# Shaping a minibinder for calpastatin

A methionine lies at the heart of this site, offering a flexible, greasy side chain for a binder to close around. Nearby are a tryptophan, a phenylalanine and several positively charged residues. The target is calpastatin, or possibly one domain of it, and the binder is a helical miniprotein of 77 residues. Every structure and binding effect described here is a computer prediction, not a measurement.

Target sequence: MSDRHDLQRFVSAQETVWQQVIAELRSGHKRTHWMWFVFPQLQGLGHSAMARRYAISGLDEATAYLEHELLGSRLKTCCEIVNSLEGASVAQVFGHPDDLKFHSSMTLFAHVAGEQSPYQAALIKYFNGQEDAQTLRLLKQ

Starting binder: MFEGLSKEEILELVKEELTKALEKDSDDSISSAYFLAEQGNVKGKEKDIKLIEELKEKYKDDPKKVKAIEEIIKKLQ

That methionine is the target's Met50, and at the outset the binder surrounds it with Phe2, Ser32, Phe35 and Leu36. The binder's second helix also runs past target His33, Trp36 and Phe37, while its first helix meets target Ser48 and Ala49. A script picks the changes, and each trial is compared with the parent sequence, meaning the best design up to that point.

Trial 1. S31D/S32E puts two acids into the binder's second helix. Ser31 hydrogen-bonds to target His33 and packs against His33 and Trp36, while Ser32 rests on target Met50 and hydrogen-bonds to its backbone. The pair is predicted to diminish binding sharply, and the variant has no reliable placement on the target. Burying charges where small hydroxyl groups used to fit is probably costly, though the blame cannot be divided between the two changes.

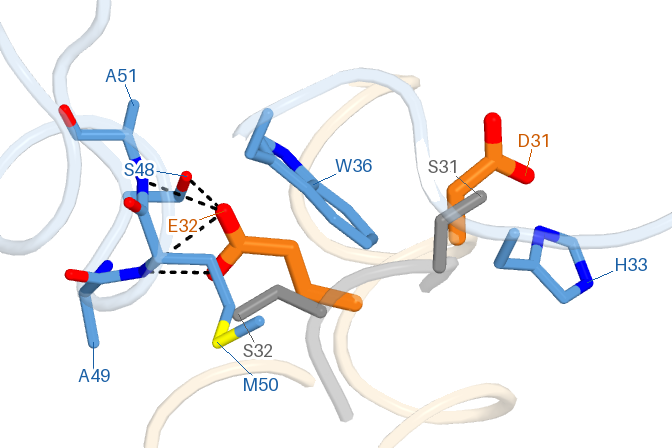
S31D/S32E near target His33, Trp36 and Met50, with old side chains in gray, new ones in orange and target residues in blue. The close-ups each come from a single predicted structure, whose polar contacts are dashed; the discussion ignores those that don't recur across predictions.

Trial 2. D28Q replaces the binder aspartate that hydrogen-bonds to target Trp36 and Ser48 and forms a salt bridge with target Lys101. The modelled interaction gets much weaker, leaving the binder's position uncertain. Glutamine can still make hydrogen bonds, but it is neutral and one carbon longer. The likely lesson is that these three partners need a negative charge held at a particular distance from the helix.

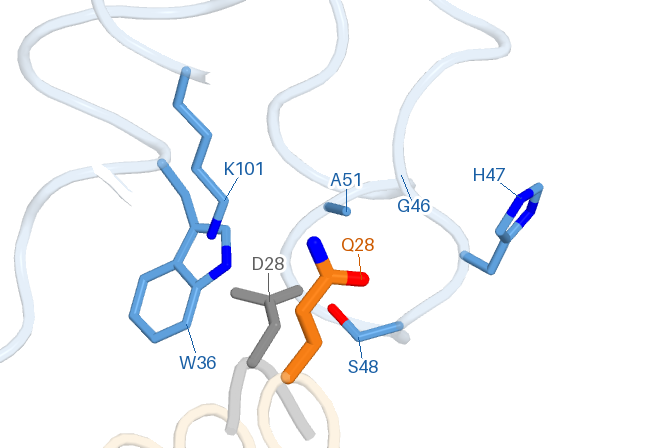
D28Q with target Trp36, Ser48 and Lys101.

Trial 3. E3Y alters the loop at the binder's N-terminus, where Glu3 makes no lasting contact with the target. This variant is predicted to bind better and becomes the parent sequence. Tyr3 packs against target Gln8, Arg9 and Ser12 and hydrogen-bonds to Asp6 and the backbone of Arg9, while its own backbone bonds to target Arg53. Tyrosine seems well suited to this polar patch, since its ring can lie along the carbon portions of side chains while its hydroxyl finds a partner.

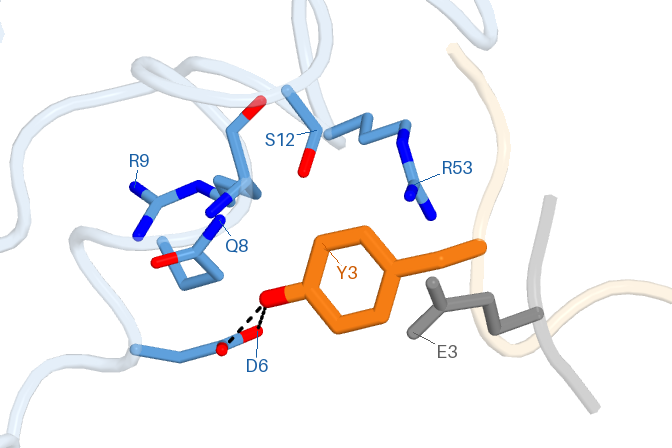
E3Y among target Asp6, Gln8, Arg9, Ser12 and Arg53.

Trial 4. K20R/S31Q lengthens a side chain on each of the binder's first two helices. In the current parent sequence, Lys20 hydrogen-bonds to the backbone of target His47, and Ser31 packs on target Trp36. The result is a poorer predicted binder. Gln31 lies against target His33 and Trp36, but Arg20 lacks the backbone bond and sits close to target Arg52. Repulsion between the arginines may contribute, as may the extra bulk at position 31.

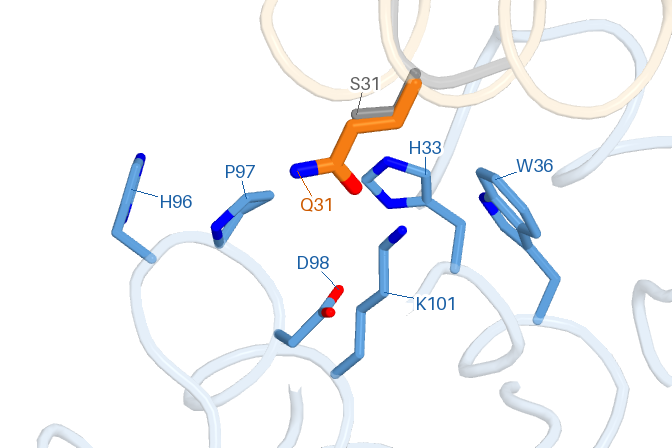
S31Q beside target His33 and Trp36.

Trial 5. L5K/L13K/D28E/L36Q makes three binder leucines polar and extends an aspartate. Leu5 and Leu13 only graze target Arg53 and Ala49, respectively, Leu36 packs on target Met50, and Asp28 bonds to target Trp36, Ser48 and Lys101. Predicted binding falls steeply, and no dependable complex emerges. Glutamate keeps the charge at position 28 but may overshoot its partners, and Gln36 offers the methionine a less greasy neighbour. The two lysines could also be responsible.

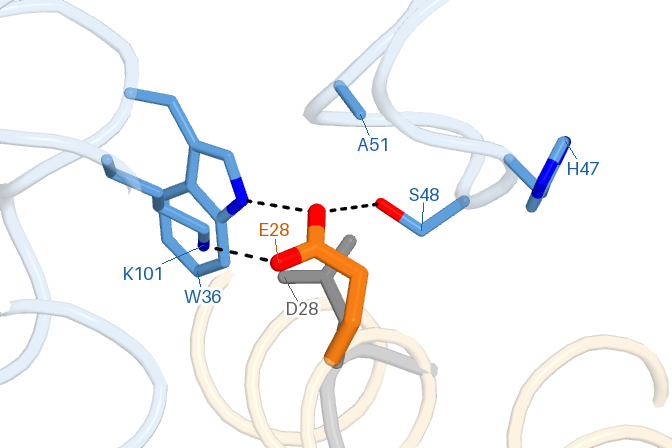
D28E with target Trp36, Ser48 and Lys101.

Trial 6. In M1F/L5V/E17I/S31N, binder Met1 starts out against target Ala13 and Thr16, Leu5 brushes Arg53, and Ser31 touches Trp36. Binder Glu17 packs on target Ser48 and Ala49 and hydrogen-bonds to the Ala49 backbone. The variant is predicted to bind far worse, with no clear docking position. Isoleucine's side chain cannot form hydrogen bonds, which makes position 17 a plausible culprit, although no change is tested separately here.

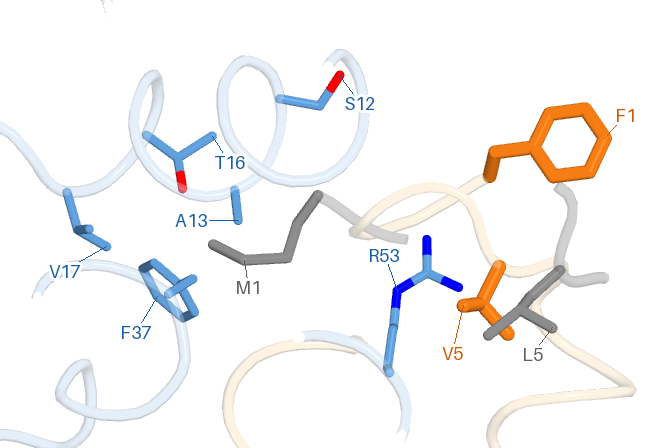
M1F/L5V laid onto the parent sequence's pose, near target Ala13, Thr16 and Arg53.

Trial 7. M1I/L5R/S29T/S32A revisits binder Met1, which lies on target Ala13 and Thr16, and Leu5, at the fringe of target Arg53. It also replaces Ser29, which skims target Ser48, and Ser32, which packs and hydrogen-bonds at target Met50. The modelled interaction gets weaker. Ile1 and Arg5 find no stable contacts, Thr29 still only skims Ser48, and Ala32 packs on Trp36 and Met50 without the hydrogen bond. Binder Tyr3 gains packing on target Arg53 but loses Gln8 and its bond to Arg9. The missing serine hydroxyl and the disturbed N-terminal loop are both reasonable explanations.

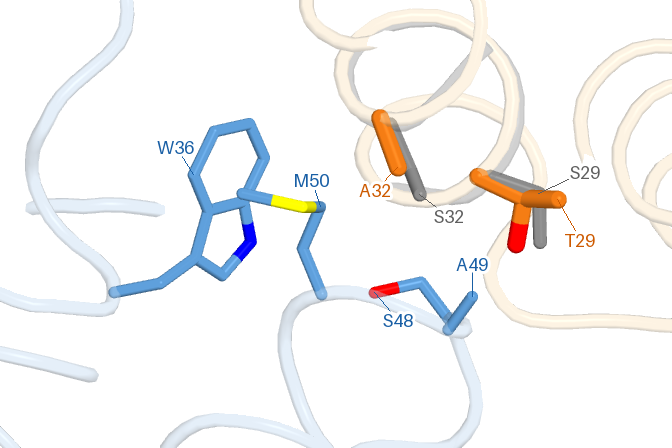
S29T/S32A near target Trp36, Ser48 and Met50.

Trial 8. S32D changes just the binder serine that sits on target Met50 and bonds to its backbone. This is predicted to diminish binding greatly, and the complex can no longer be modelled with confidence. Serine's hydroxyl can donate a hydrogen bond, which a charged aspartate cannot. The larger acid would also have to shed water beside a nonpolar side chain, so it probably suits this spot in neither size nor chemistry.

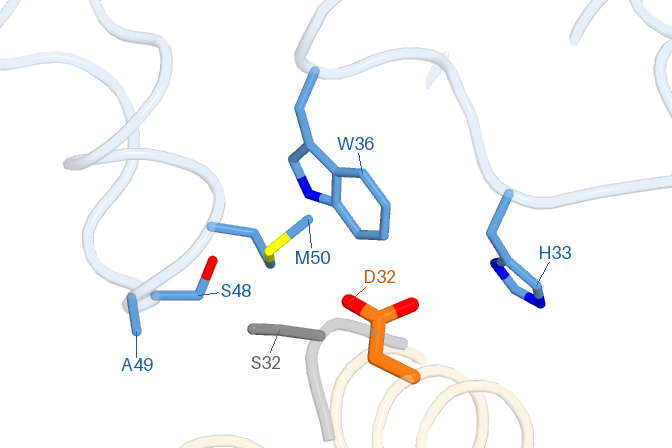
S32D next to target Trp36, Ala49 and Met50.

Trial 9. M1T/F2W/S29N/S32V replaces two of the binder residues around target Met50, Phe2 and Ser32. The other two are Met1, on target Ala13 and Thr16, and Ser29, in light contact with target Ser48. Out comes a much poorer predicted binder, with an unresolved pose. Tryptophan and branched valine may together crowd the methionine, and valine has no hydroxyl to bond with its backbone. With four changes at once, this remains a guess.

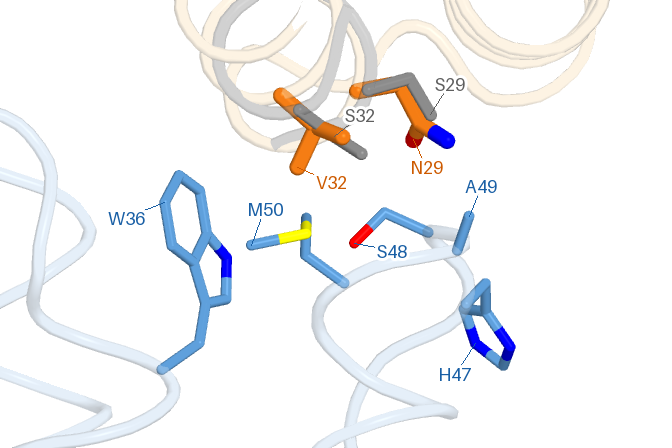
S29N/S32V near target His47, Ser48 and Met50.

Trial 10. E17Q swaps an acid for its amide where binder Glu17 packs on target Ser48 and Ala49 and bonds to the Ala49 backbone. The modelled interaction becomes far weaker, and the binder finds no convincing place to sit. Because the two side chains are almost the same shape, charge is the likely difference. A carboxylate is a strong acceptor for a backbone NH, and it may also benefit from the arginines in this region of the target.

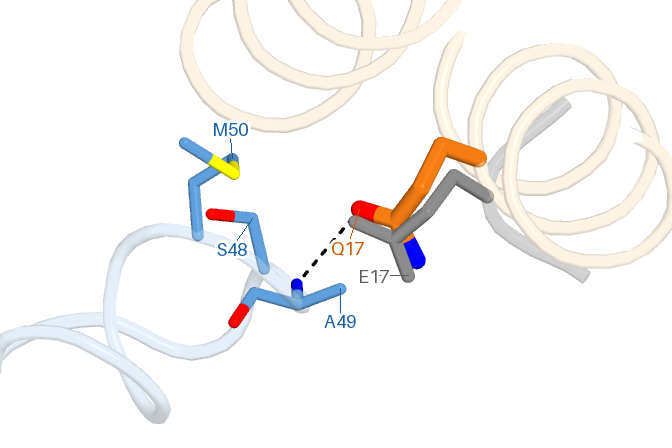
E17Q with target Ser48, Ala49 and Met50.

Trial 11. D28I puts a hydrocarbon side chain in place of binder Asp28, the partner of target Trp36, Ser48 and Lys101. A large drop in binding is predicted, and the pose is unreliable. Isoleucine could in principle pack against a tryptophan, but it can supply neither the hydrogen bonds nor the salt bridge. As with glutamine, removing the short carboxylate appears to leave a polar cluster unsatisfied.

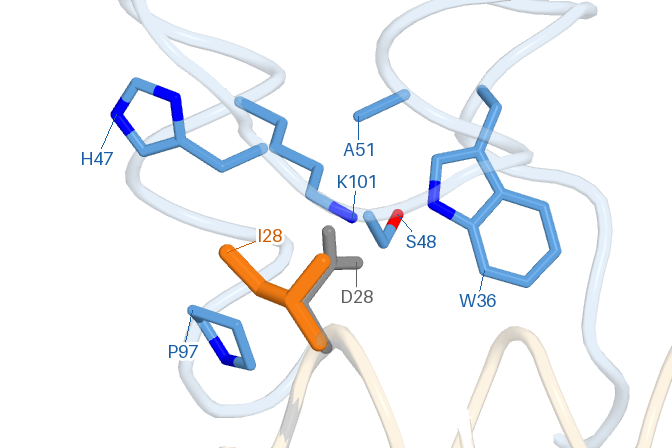
D28I laid onto the parent sequence's pose, with target Trp36, Ser48 and Lys101.

Trial 12. Y3K/E17Y acts on two separate patches. Binder Tyr3 engages target Asp6, Gln8, Arg9, Ser12 and Arg53, while Glu17 holds target Ser48 and Ala49. The variant is predicted to bind much worse, and its arrangement on the target is unclear. Lys3 would bring a positive charge toward the target's arginines, and Tyr17 removes the acid that trial 10 suggests is important. Either could account for the loss.

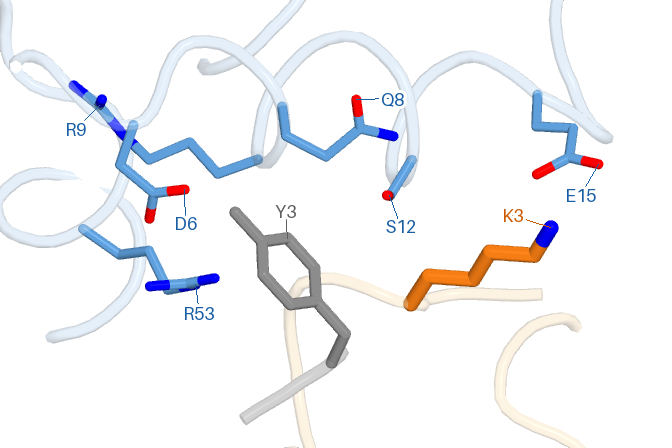
Y3K near target Asp6, Arg9 and Arg53.

Trial 13. E17D/S29Y shortens the binder acid that contacts target Ser48 and Ala49, and enlarges Ser29, which only just reaches Ser48. Together they are predicted to boost binding substantially, and both pass into the parent sequence. Asp17 keeps the packing and the bond to the Ala49 backbone, while Tyr29 lies against target His47 and Ser48. Elsewhere, binder Phe2, Tyr3 and Leu13 gain packing on target Arg53, Asp6 and Ala49, respectively, although Met1 leaves target Thr16 and Lys20 loses its bond to target His47. The ring may cover unused surface while the shorter acid lets the first helix settle closer, but their contributions cannot be separated.

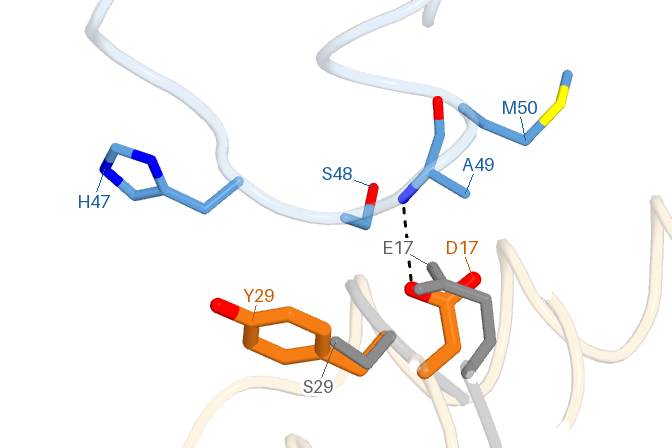
E17D/S29Y against target His47, Ser48 and Ala49.

Trial 14. Q39H/N41G/G44A/K74S changes binder residues in the second helix, the following loop and the last helix, none of which holds a steady contact with the target. The modelled interaction gets stronger, so all four join the parent sequence. The new residues make no persistent contacts either. Indeed, binder Glu16 loses a salt bridge to target Arg52, and binder Ser32 loses a bond to the target's Ala49 backbone. The contacts do not explain the gain, which might come from the binder's own fold.

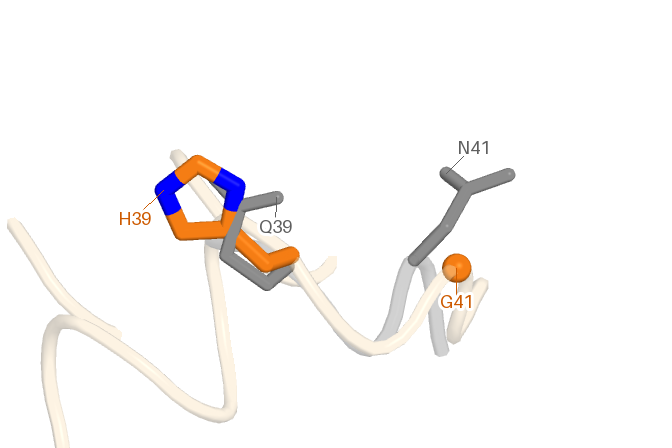
Q39H/N41G, with no target residue close enough to be drawn.

Trial 15. L5Y/L36R replaces binder Leu5, which grazes target Arg53, and Leu36, which packs on target Met50. This makes a far poorer predicted binder, without a trustworthy pose. Arginine would put a charge into the nonpolar shell around Met50, on a target helix that already carries Arg52 and Arg53. That is a likely cause, though Tyr5 may share responsibility.

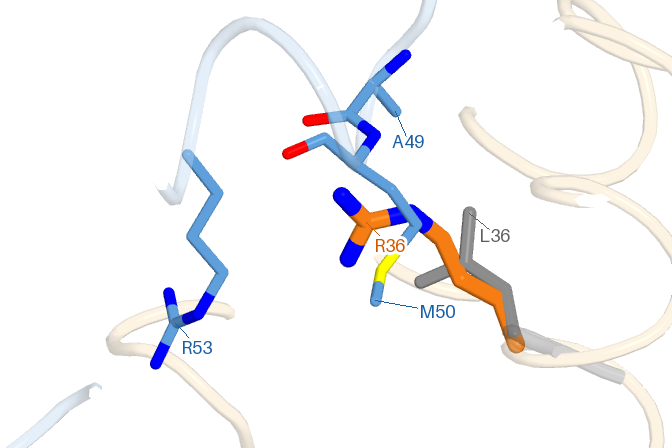
L36R laid onto the parent sequence's pose, near target Ala49, Met50 and Arg53.

Trial 16. I30L/Y59F makes conservative swaps in the binder's second and third helices, where neither residue has a regular target contact. Predicted binding is essentially unchanged, and the parent sequence stays as it is. Leu30 and Phe59 also remain clear of the target, and presumably resemble their predecessors enough to preserve the fold.

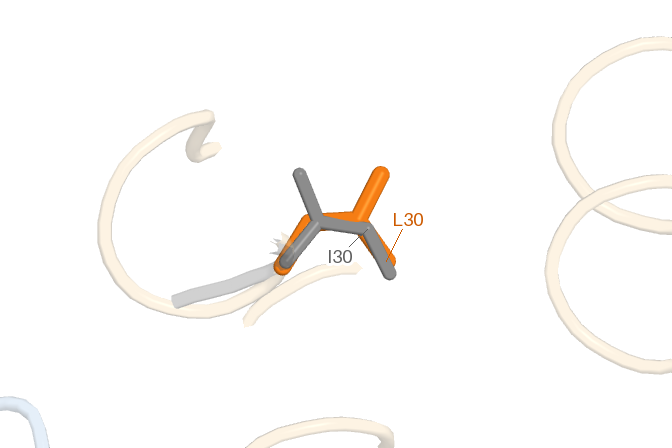
I30L, with no target residue near enough to appear.

The best design is the one from trial 14, carrying E3Y/E17D/S29Y/Q39H/N41G/G44A/K74S. It is predicted to bind far better than the starting binder, and its interface is modelled with confidence.

Final binder: MFYGLSKEEILELVKEDLTKALEKDSDDYISSAYFLAEHGGVKAKEKDIKLIEELKEKYKDDPKKVKAIEEIISKLQ

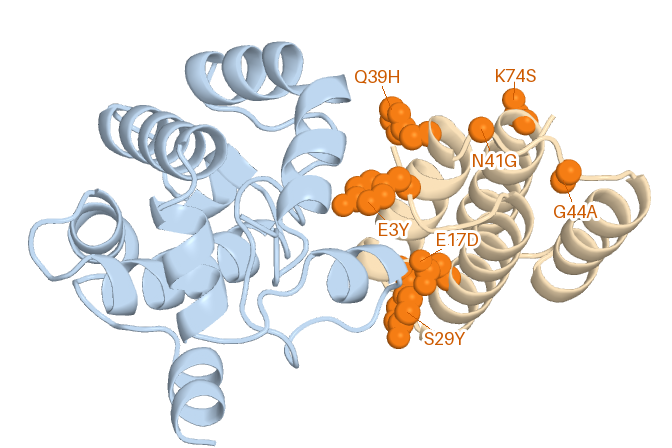
The whole final complex, with the target in pale blue, the binder in pale orange and side chains that differ from the start as orange spheres.

So what does this target want? The predictions favor a nonpolar shell around its Met50, supplied by binder Phe2, Phe35 and Leu36, with Phe35 also covering target His33, Trp36 and Phe37. They favor small hydroxyl side chains alongside: binder Ser32 for the Met50 backbone and Ser31 for His33 and Trp36. They also favor two acids, binder Asp28 for target Trp36, Ser48 and Lys101, and a carboxylate at position 17 for the Ala49 backbone, which is aspartate in the best design.

At the edges, the predictions favor binder Tyr3 on the target patch from Asp6 to Ser12 and, in combination with Asp17, Tyr29 on target His47 and Ser48. The clearest things to avoid are neutralizing either acid and putting an acid at position 32. Evidence from combined changes also argues against enlarging Ser31, making Leu36 polar or pointing more positive charge at the target's arginines.